Antibody Fv design against copper resistance protein C

The target, copper resistance protein C from Idiomarinaceae: MKNLLKVALGAAMLLSISAHAHDELISSTPGDGTLLTASPSQIKLTFSGEVRLISVELLSDSGDTQALDFTMSRTAQAVKEIPVADDLSAGTYTVEWRAMSSDSHRMSGAFSFEVK

The starting antibody Fv: VH: QVQLVQSGAEVKKPGSSVKVSCKASGGTFSSYSIGWVRQAPGQGLEWVGSVVPIFGTANYARKFQGRVTITADKSSNIAYMELTSLRFEDTAVYYCAREPVKKVEGFVIIEGSYMDVWGQGTTVTVSS VL: QSALTQPPSASGSPGQSVTISCTGTYNNIGKYNFVSWYQQHAGKVPKLMIFEVSKRPSGVPDRFSGSKSGNTASLTVSGLQAEDEADYYCSSLDTDDDEIVFGGGTKLTVL

Folding the sequences together gives this model.
């Protein structure tokens, strides 16, 4: 059952709230450094405040881009859910993201997870 | 004090590739984003792309998407720009430059959108 | 064609002030504060003179100042000196395309 396996594997990483005034990534699903036993159905990003997410890319360990159903919105949001278009094969994946914070800072970050 | 030193001049034929290096010193390489800017003879500055060495991630001007690869080797403090399928109009001086970043908690950074330290430039000439 | 529009030339006599304009759009100049200015002497590498619209790096004289109004940024060079003769480029971030863009450059001549 593909859906059952995907639901069982979403571990979120909780980041400490930063000492600065920026809206920061406070958790992701998949979480950074997690090992999944099934391909995730989506990437979920949660920020400490509303941000405009500019780009999100999902890369394999060979550097190949994996398809995400992402369209940049002009609306600032604290939570963004991005469907993964195709099942991921076993391997290590990196999510790279860029966002504009509510206080006019251009932010970027990355995190990784593994699919068994 | 950050210094950027680039590889030497290159003469290339149309259809070939060039890979320019940029060695950083005077700080941790992961404390920068490295941008690449070119200047054709008698013309202005044009951004090619940038790499964030701590993540290994690159962002390219759409004009160069598909022909450029920008990478960084944190262990040697060297960034690279490779441009393929060279054309006569790719003749230019190619500069690398430091884009300041501030590391925020975790692997989040605040990108500056300006270049405060420049390499000496690498002349790439495309001729038959 | 440059994404940011600068006059191709500007001039002034020693001791005078010159202002160089840089016109873009709401998304690359007006909305955010990402404008920077670079000085380039003939045969030399560019040097950052102004960042974040109006900030000066250490070592840049205070006779160089930056500002913006609407979608137009300005570099003002006061108390012109012979060494100010150079090409000047504005730059900013295009937040729609997520690209760094430059103006076409202004050749400043000190008469």
């Amino acid at each position: 059952m593909k859906n059952l396996l995907k639901v069982a594997l979403g571990a979120a990483m909780l980041l400490s709230i930063s000492a600065h005034a920026h809206d920061e990534l406070i958790s992701s699903t998949p979480g950074d450094g997690t090992l999944l036993t099934a391909s995730p159905s989506q990437i979920k990003l949660t920020f400490s405040g509303e941000v405009r997410l500019i780009s999100v890319e999902l890369l394999s360990d060979s550097g190949d881009t994996q398809a995400l159903d992402f369209t940049m919105s002009r609306t600032a949001q604290a939570v963004k859910e991005i469907p993964v278009a195709d099942d991921l094969s076993a391997g290590t994946y990196t999510v790279e993201w860029r966002a504009m914070s509510s206080d006019s800072h251009r932010m970027s970050g990355a995190f990784s997870f593994e699919v068994k | 004090q950050v210094q950027l030193v680039q590889s030497g001049a290159e003469v290339k034929k149309p259809g070939s590739s060039v890979k320019v290096s940029c060695k950083a010193s005077g700080g941790t390489f992961s404390s920068y984003s490295i941008g690449w800017v070119r200047q054709a003879p008698g013309q202005g500055l044009e951004w090619v792309g940038s790499v964030v060495p701590i993540f290994g991630t690159a962002n390219y001007a759409r004009k160069f998407q598909g022909r450029v690869t920008i990478t960084a080797d944190k262990s040697s403090n060297i960034a690279y720009m490779e441009l393929t399928s060279l054309r006569f109009e790719d003749t230019a001086v190619y500069y690398c430059a430091r884009e300041p970043v501030k590391k925020v908690e975790g692997f989040v950074i605040i990108e500056g959108s300006y270049m405060d330290v420049w390499g000496q430039g690498t002349t790439v000439t495309v001729s038959s | 064609q440059s994404a940011l529009t600068q006059p191709p030339s500007a001039s002034g006599s020693p001791g005078q002030s010159v202002t160089i304009s840089c016109t873009g759009t709401y998304n690359n100049i007006g909305k955010y504060n990402f404008v920077s200015w670079y000085q380039q002497h003939a045969g030399k590498v560019p040097k950052l003179m102004i960042f974040e619209v109006s900030k000066r790096p250490s070592g840049v004289p205070d006779r160089f100042s930056g500002s913006k109004s609407g979608n137009t940024a300005s570099l003002t060079v006061s108390g012109l000196q012979a060494e100010d003769e150079a090409d000047y480029y504005c730059s900013s971030l295009d937040t729609d395309d997520d690209e760094i863009v430059f103006g076409g450059g202004t050749k400043l001549t000190v008469l």

Binder residues are marked HC (heavy chain) or LC (light chain), and unmarked residues are the target's. Numbering is sequential along each chain. All structures and binding outcomes here are computer predictions, not measurements.

The site lies mostly on target strands, mixing positive Arg52, Arg98 and Arg106 with hydrophobic Ile54, Trp97 and Met100 and small Ser108, Gly109 and Ala110. A loop adds His22 and Glu24. The starting design, the first current lead, meets this surface mainly through CDR-H3.

Round 1. What happens on changing HC phenylalanine 55 to asparagine, HC glycine 56 to serine and HC serine 113 to asparagine?

Result: The variant underperforms in silico. In the current lead, HC Phe55 covers Ser108 through Ala110, HC Ser113 hydrogen-bonds to Arg106, and HC Gly56 has no stable contact. The variant cannot be placed reliably, so the cause stays open.

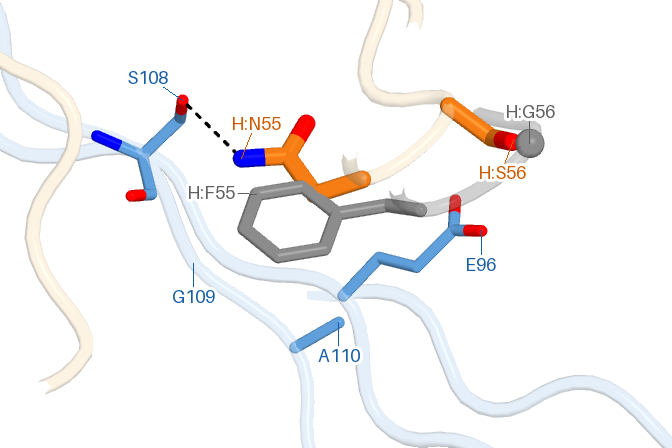
HC phenylalanine 55 to asparagine and HC glycine 56 to serine, old side chains gray and new orange, with target Glu96, Ser108, Gly109 and Ala110 blue. Dashes in these pictures mark polar contacts in a single prediction; the text counts only contacts that most of the models share.

Round 2. What about HC glutamate 105 to valine, HC phenylalanine 107 to leucine and LC leucine 93 to aspartate?

Result: Predicted binding is essentially unchanged, and the current lead stays. HC Val105 rests against Glu24, removing a like-charge pairing, HC Leu107 meets Asp32, and LC Asp93 turns packing against Arg106 into a salt bridge. Arg106 also loses its packing with HC Glu111 and its hydrogen bond with HC Ser113, so gains and losses may cancel.

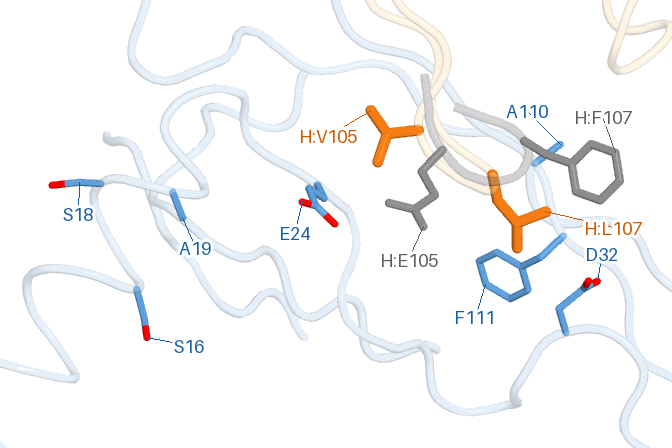
HC phenylalanine 107 to leucine and HC glutamate 105 to valine, with target residues including Glu24 and Asp32.

Round 3. How does LC tyrosine 32 to glycine fare?

Result: It scores about level with the current lead and is not kept. The ring's contacts with Met100 and Ser104 vanish, but the pose shifts and LC Leu93 and LC Thr95 reach those residues, which may compensate.

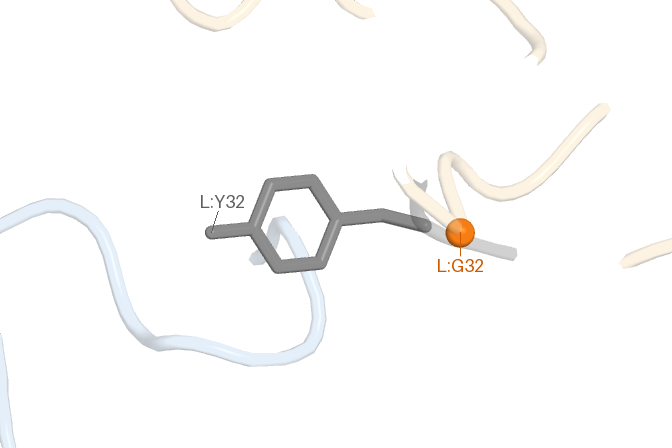
LC tyrosine 32 to glycine, with the old binder overlaid on the new pose.

Round 4. What does HC phenylalanine 107 to leucine do alone?

Result: The score hardly moves, and the current lead stands. The ring only grazes Asp32 and Ser108 through Ala110. Leucine settles against Asp32 and HC Val108 reaches Leu25, but these contacts appear to add little.

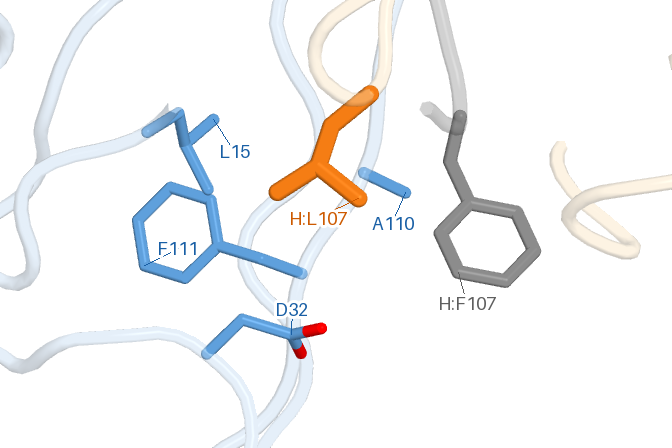
HC phenylalanine 107 to leucine, with target Leu15, Asp32, Ala110 and Phe111.

Round 5. What follows from HC phenylalanine 55 to lysine, HC phenylalanine 107 to tyrosine and HC isoleucine 109 to lysine?

Result: Predicted binding is reduced. HC Phe55 and HC Ile109 both lie against Ser108 in the current lead. Two positive charges may suit that uncharged patch poorly, though the variant has no dependable structure to confirm this.

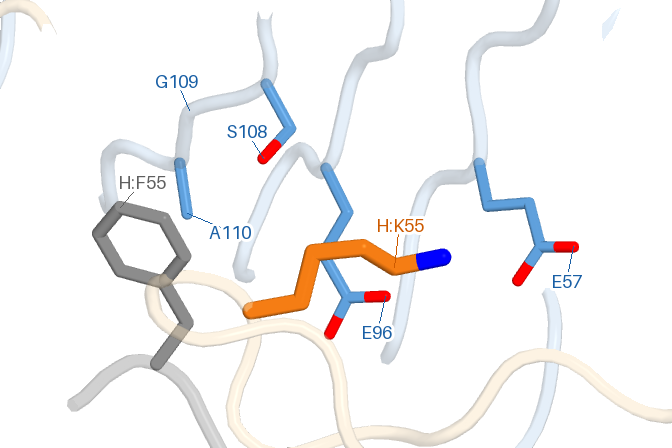
HC phenylalanine 55 to lysine, overlaid on the earlier pose, with target Glu57, Glu96 and Ser108 through Ala110.

Round 6. How do HC phenylalanine 55 to asparagine, HC glutamate 105 to arginine and HC glutamate 111 to glutamine fare together?

Result: The variant outperforms the current lead in silico and replaces it. In a shifted pose, HC Asn55 hydrogen-bonds to the side chain and backbone of Ser108, as a phenyl ring cannot. HC Arg105 touches Ser16 and removes the negative charge near Glu24. HC Gln111 gives up salt bridges to Arg98 and Arg106, but hydrogen-bonds to the first and keeps its backbone pairing with the second. Better polar matching may explain the gain, though no single change can be credited.

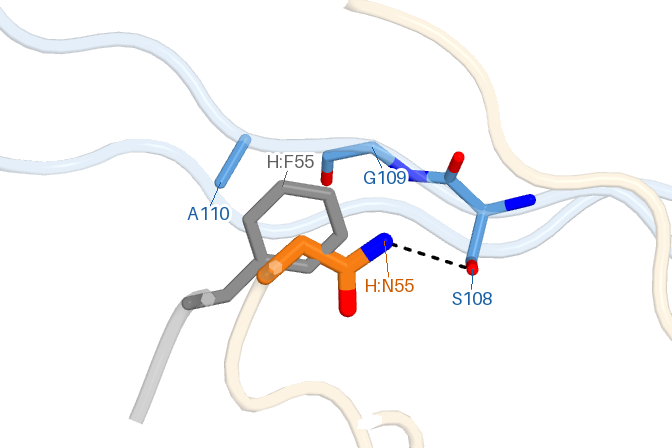
HC phenylalanine 55 to asparagine, with target Ser108, Gly109 and Ala110.

Round 7. What about HC glutamate 99 to tryptophan, HC isoleucine 109 to valine and LC phenylalanine 34 to tryptophan?

Result: This design scores far below the current lead. Beforehand, HC Glu99 skirts Arg106, HC Ile109 pairs with the Ser108 backbone, and LC Phe34 contacts Ser104. The tryptophans may crowd the interface, but the new arrangement is too uncertain to tell.

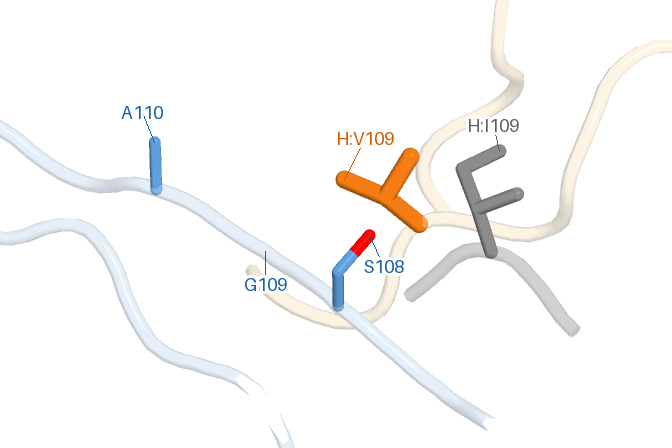
HC isoleucine 109 to valine, with target Ser108, Gly109 and Ala110.

Round 8. What comes of HC asparagine 55 to serine, HC threonine 57 to glutamine and LC aspartate 96 to tyrosine?

Result: The variant is predicted to bind far worse. In the current lead, HC Asn55 and HC Thr57 hydrogen-bond to Ser108, the threonine also bonds to Arg98, and LC Asp96 brushes Arg52. Altered side-chain lengths could break this network, although no trustworthy pose emerges.

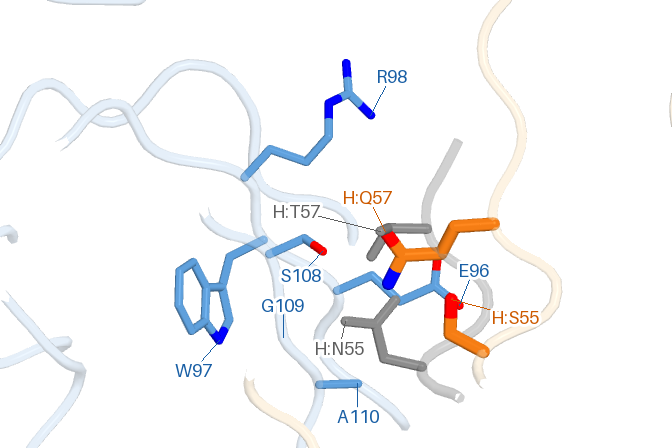
HC threonine 57 to glutamine and HC asparagine 55 to serine, with target residues including Glu96, Arg98 and Ser108.

Round 9. How do HC glutamate 99 to methionine, HC glutamine 111 to aspartate and LC threonine 95 to phenylalanine compare?

Result: The combination is far inferior by the score. It replaces HC Gln111, which bonds to Arg98 and Arg106, LC Thr95, whose backbone bonds to Arg52, and the acid near Arg106. Disturbed arginine contacts are a plausible cause, but the variant's placement is unresolved.

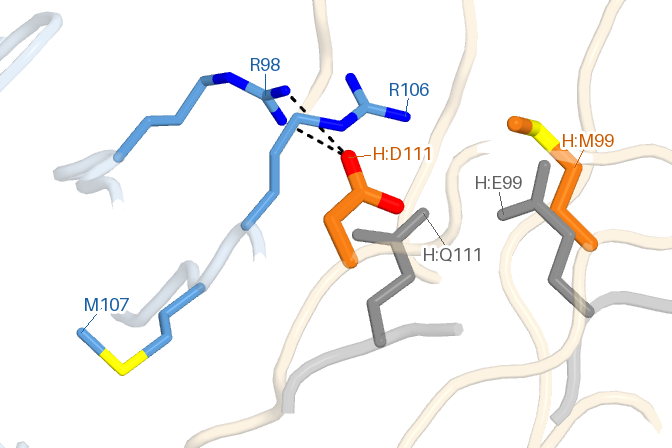
HC glutamine 111 to aspartate and HC glutamate 99 to methionine, with target Arg98, Arg106 and Met107.

Round 10. What does LC tyrosine 32 to lysine do?

Result: Predicted binding is greatly reduced. Lysine keeps the contacts with Asp103 and Ser104 and adds a hydrogen bond to the Asp103 backbone. Elsewhere, HC Val108 leaves Trp97 and Met107, and HC Ile109 loses its backbone pairing with Ser108. These losses may outweigh new bonds to Arg98 and Arg106.

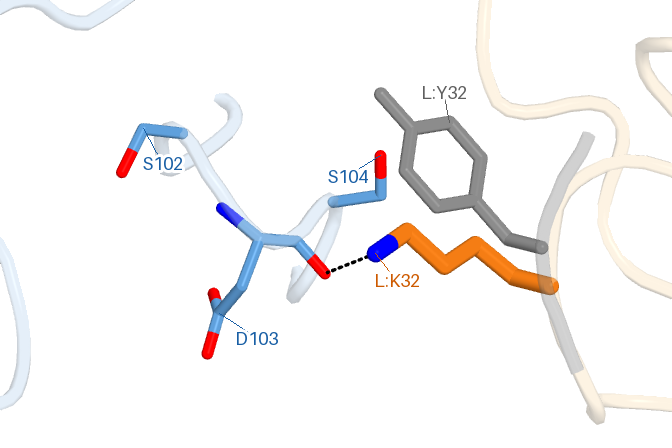
LC tyrosine 32 to lysine, with target Ser102, Asp103 and Ser104.

Round 11. What about HC phenylalanine 107 to glycine, HC serine 113 to asparagine and LC tyrosine 32 to lysine?

Result: This design is superior by the score and becomes the current lead. HC Asn113 hydrogen-bonds to Arg106, which the shorter serine now scarcely reaches, and HC Glu99 gains a salt bridge there, while LC Asp98 loses its bridges to Arg98 and Arg106. HC Gly107 stays peripheral, and LC Lys32 retains Asp103 and Ser104. Since the lysine alone does badly, the gain presumably depends on one or both HC changes.

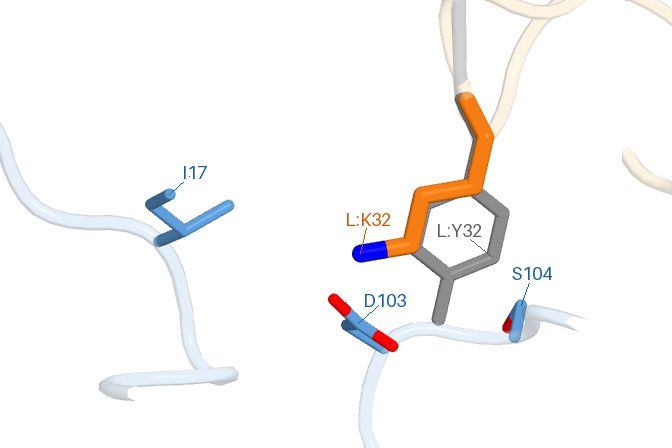
LC tyrosine 32 to lysine, the old binder overlaid on the new pose, with target Ile17, Asp103 and Ser104.

Round 12. How does HC isoleucine 109 to phenylalanine fare?

Result: It scores below the current lead. The backbone bond to Ser108 survives, but the ring adds no contact of its own. HC Asn55 loses its packing against Ser108, and Arg98 trades bonds with HC Thr57 and HC Gln111 for others, suggesting that the extra bulk unsettles the interface.

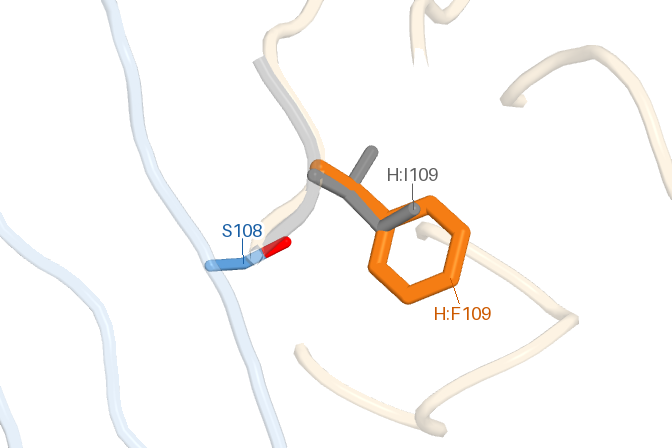
HC isoleucine 109 to phenylalanine, with target Ser108.

Round 13. What follows from HC asparagine 55 to histidine, HC glycine 106 to leucine and HC asparagine 113 to glutamine?

Result: The variant underperforms badly in silico. HC His55 and HC Gln113 preserve the hydrogen bonds to Ser108 and Arg106. HC Leu106 reaches Ile26, whereas glycine grazes Leu25, and HC Val108 loses Glu24 and Leu25. Displacement of this part of CDR-H3 may be the cost.

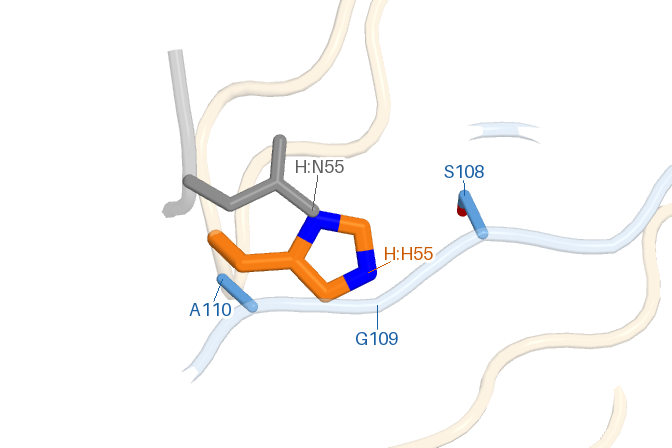
HC asparagine 55 to histidine, with target Ser108, Gly109 and Ala110.

Round 14. What does LC aspartate 98 to glutamate do?

Result: Predicted binding is improved, making this the current lead. Aspartate lies against Met100 and Arg106 without a salt bridge. Glutamate forms one with Arg52 while resting on Ile54 and Met100. Its extra methylene probably supplies the reach to put the same charge to use.

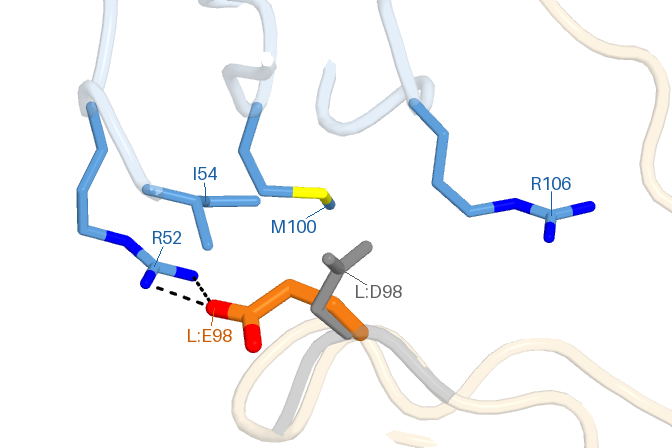
LC aspartate 98 to glutamate, with target Arg52, Ile54, Met100 and Arg106.

Round 15. What about HC glycine 106 to valine, HC glycine 107 to leucine and LC glutamate 98 to isoleucine?

Result: This design scores far below the current lead. LC Ile98 keeps the hydrophobic contacts but cannot bridge to Arg52. HC Leu107 meets Asp32, HC Val106 finds no lasting partner, and HC Arg105 loses its backbone bond to Leu25. The missing charge, the altered loop or both could be responsible.

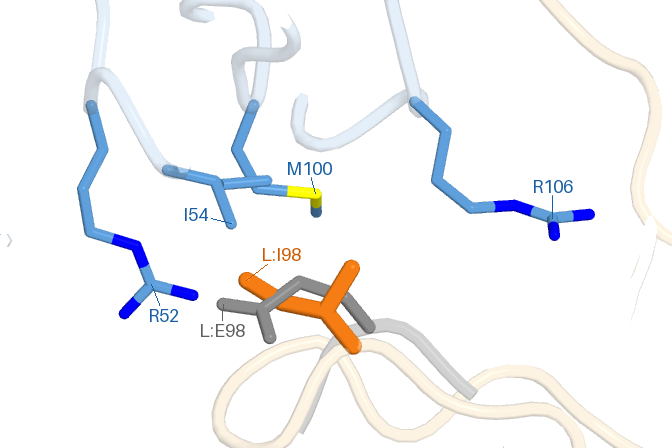
LC glutamate 98 to isoleucine, with target Arg52, Ile54, Met100 and Arg106.

Round 16. How do HC glycine 56 to lysine, HC alanine 58 to tyrosine and LC threonine 95 to valine compare?

Result: The variant is inferior by the score. HC Lys56, like glycine, hardly engages Glu96. HC Tyr58 loses the backbone hydrogen bond to Arg98, and LC Val95 still touches Ser104 but loses the one to Arg52. The new side chains may shift the main chain away from these arginines.

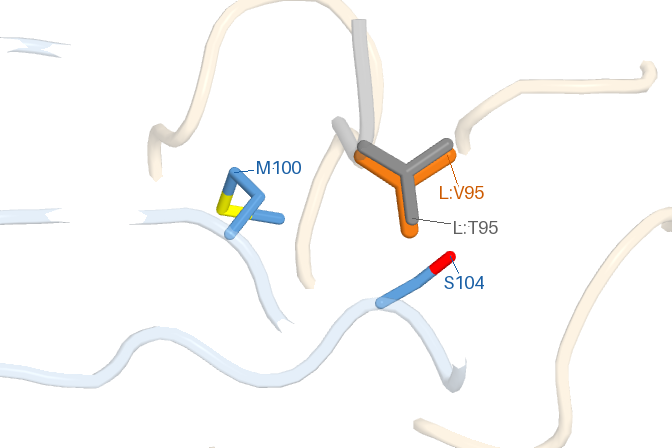
LC threonine 95 to valine, with target Met100 and Ser104.

Round 17. What comes of HC asparagine 55 to lysine, HC isoleucine 110 to proline and LC phenylalanine 34 to leucine?

Result: The variant is predicted to bind far worse. In the current lead, HC Asn55 bonds to Ser108, HC Ile110 nestles among His22, His105 and Met107, and LC Phe34 covers Ser104 and His105. Proline could distort the neighbouring backbone pairing, but without a reliable model of the complex this is conjecture.

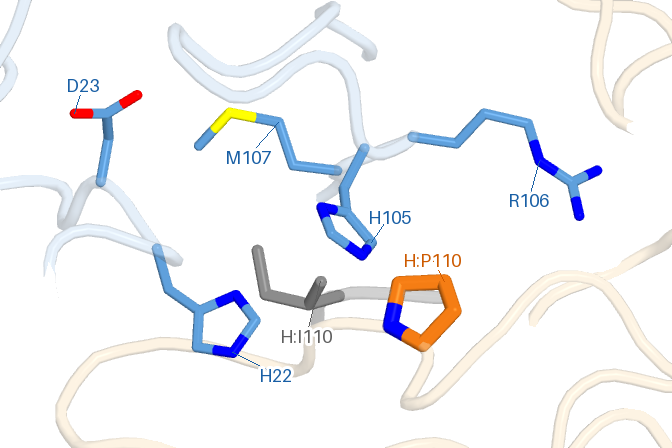
HC isoleucine 110 to proline, overlaid on the earlier pose, with target residues including His22, His105 and Met107.

The best design is the one from round 14, which scores far above the start. It carries HC Asn55, HC Arg105 and HC Gln111 from round 6, HC Gly107, HC Asn113 and LC Lys32 from round 11, and LC Glu98.

Its sequence: VH: QVQLVQSGAEVKKPGSSVKVSCKASGGTFSSYSIGWVRQAPGQGLEWVGSVVPINGTANYARKFQGRVTITADKSSNIAYMELTSLRFEDTAVYYCAREPVKKVRGGVIIQGNYMDVWGQGTTVTVSS VL: QSALTQPPSASGSPGQSVTISCTGTYNNIGKKNFVSWYQQHAGKVPKLMIFEVSKRPSGVPDRFSGSKSGNTASLTVSGLQAEDEADYYCSSLDTDDEEIVFGGGTKLTVL

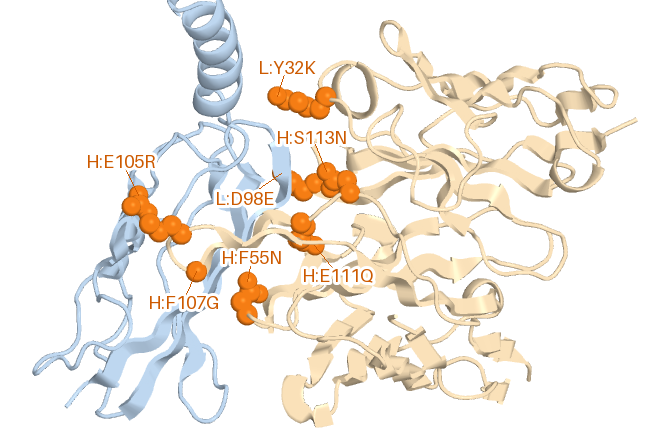
The final complex, with the target pale blue, the binder pale orange and side chains that differ from the start as orange spheres.

The predictions favor a CDR-H3 that pairs with the target strand, backbone to backbone, through HC Ile109 at Ser108 and HC Gln111 at Arg106. Aliphatic HC Val108 and HC Ile110 supply packing around Leu25, Trp97, His105 and Met107. Small polar HC Asn55 and HC Thr57 hydrogen-bond to Ser108, and positive HC Arg105 ends up bridging to Glu24.

They also favor acids and hydrogen-bond acceptors long enough to reach the target's arginines: HC Glu99 and HC Asn113 at Arg106, LC Asp96 at Arg74, and LC Glu98 at Arg52. Only the last is a gain isolated by a single change. HC Asn55, HC Asn113 and LC Lys32 each arrive in both higher- and lower-scoring variants, so their value appears to depend on context.

The predictions disfavor phenylalanine at HC 109 and lysine at LC 32 introduced alone. More tentatively, since these changes come in groups, they argue against lysine at HC 55, larger residues in place of HC Gly106, proline at HC 110, and hydrophobic replacements for the glutamates at HC 99 and LC 98.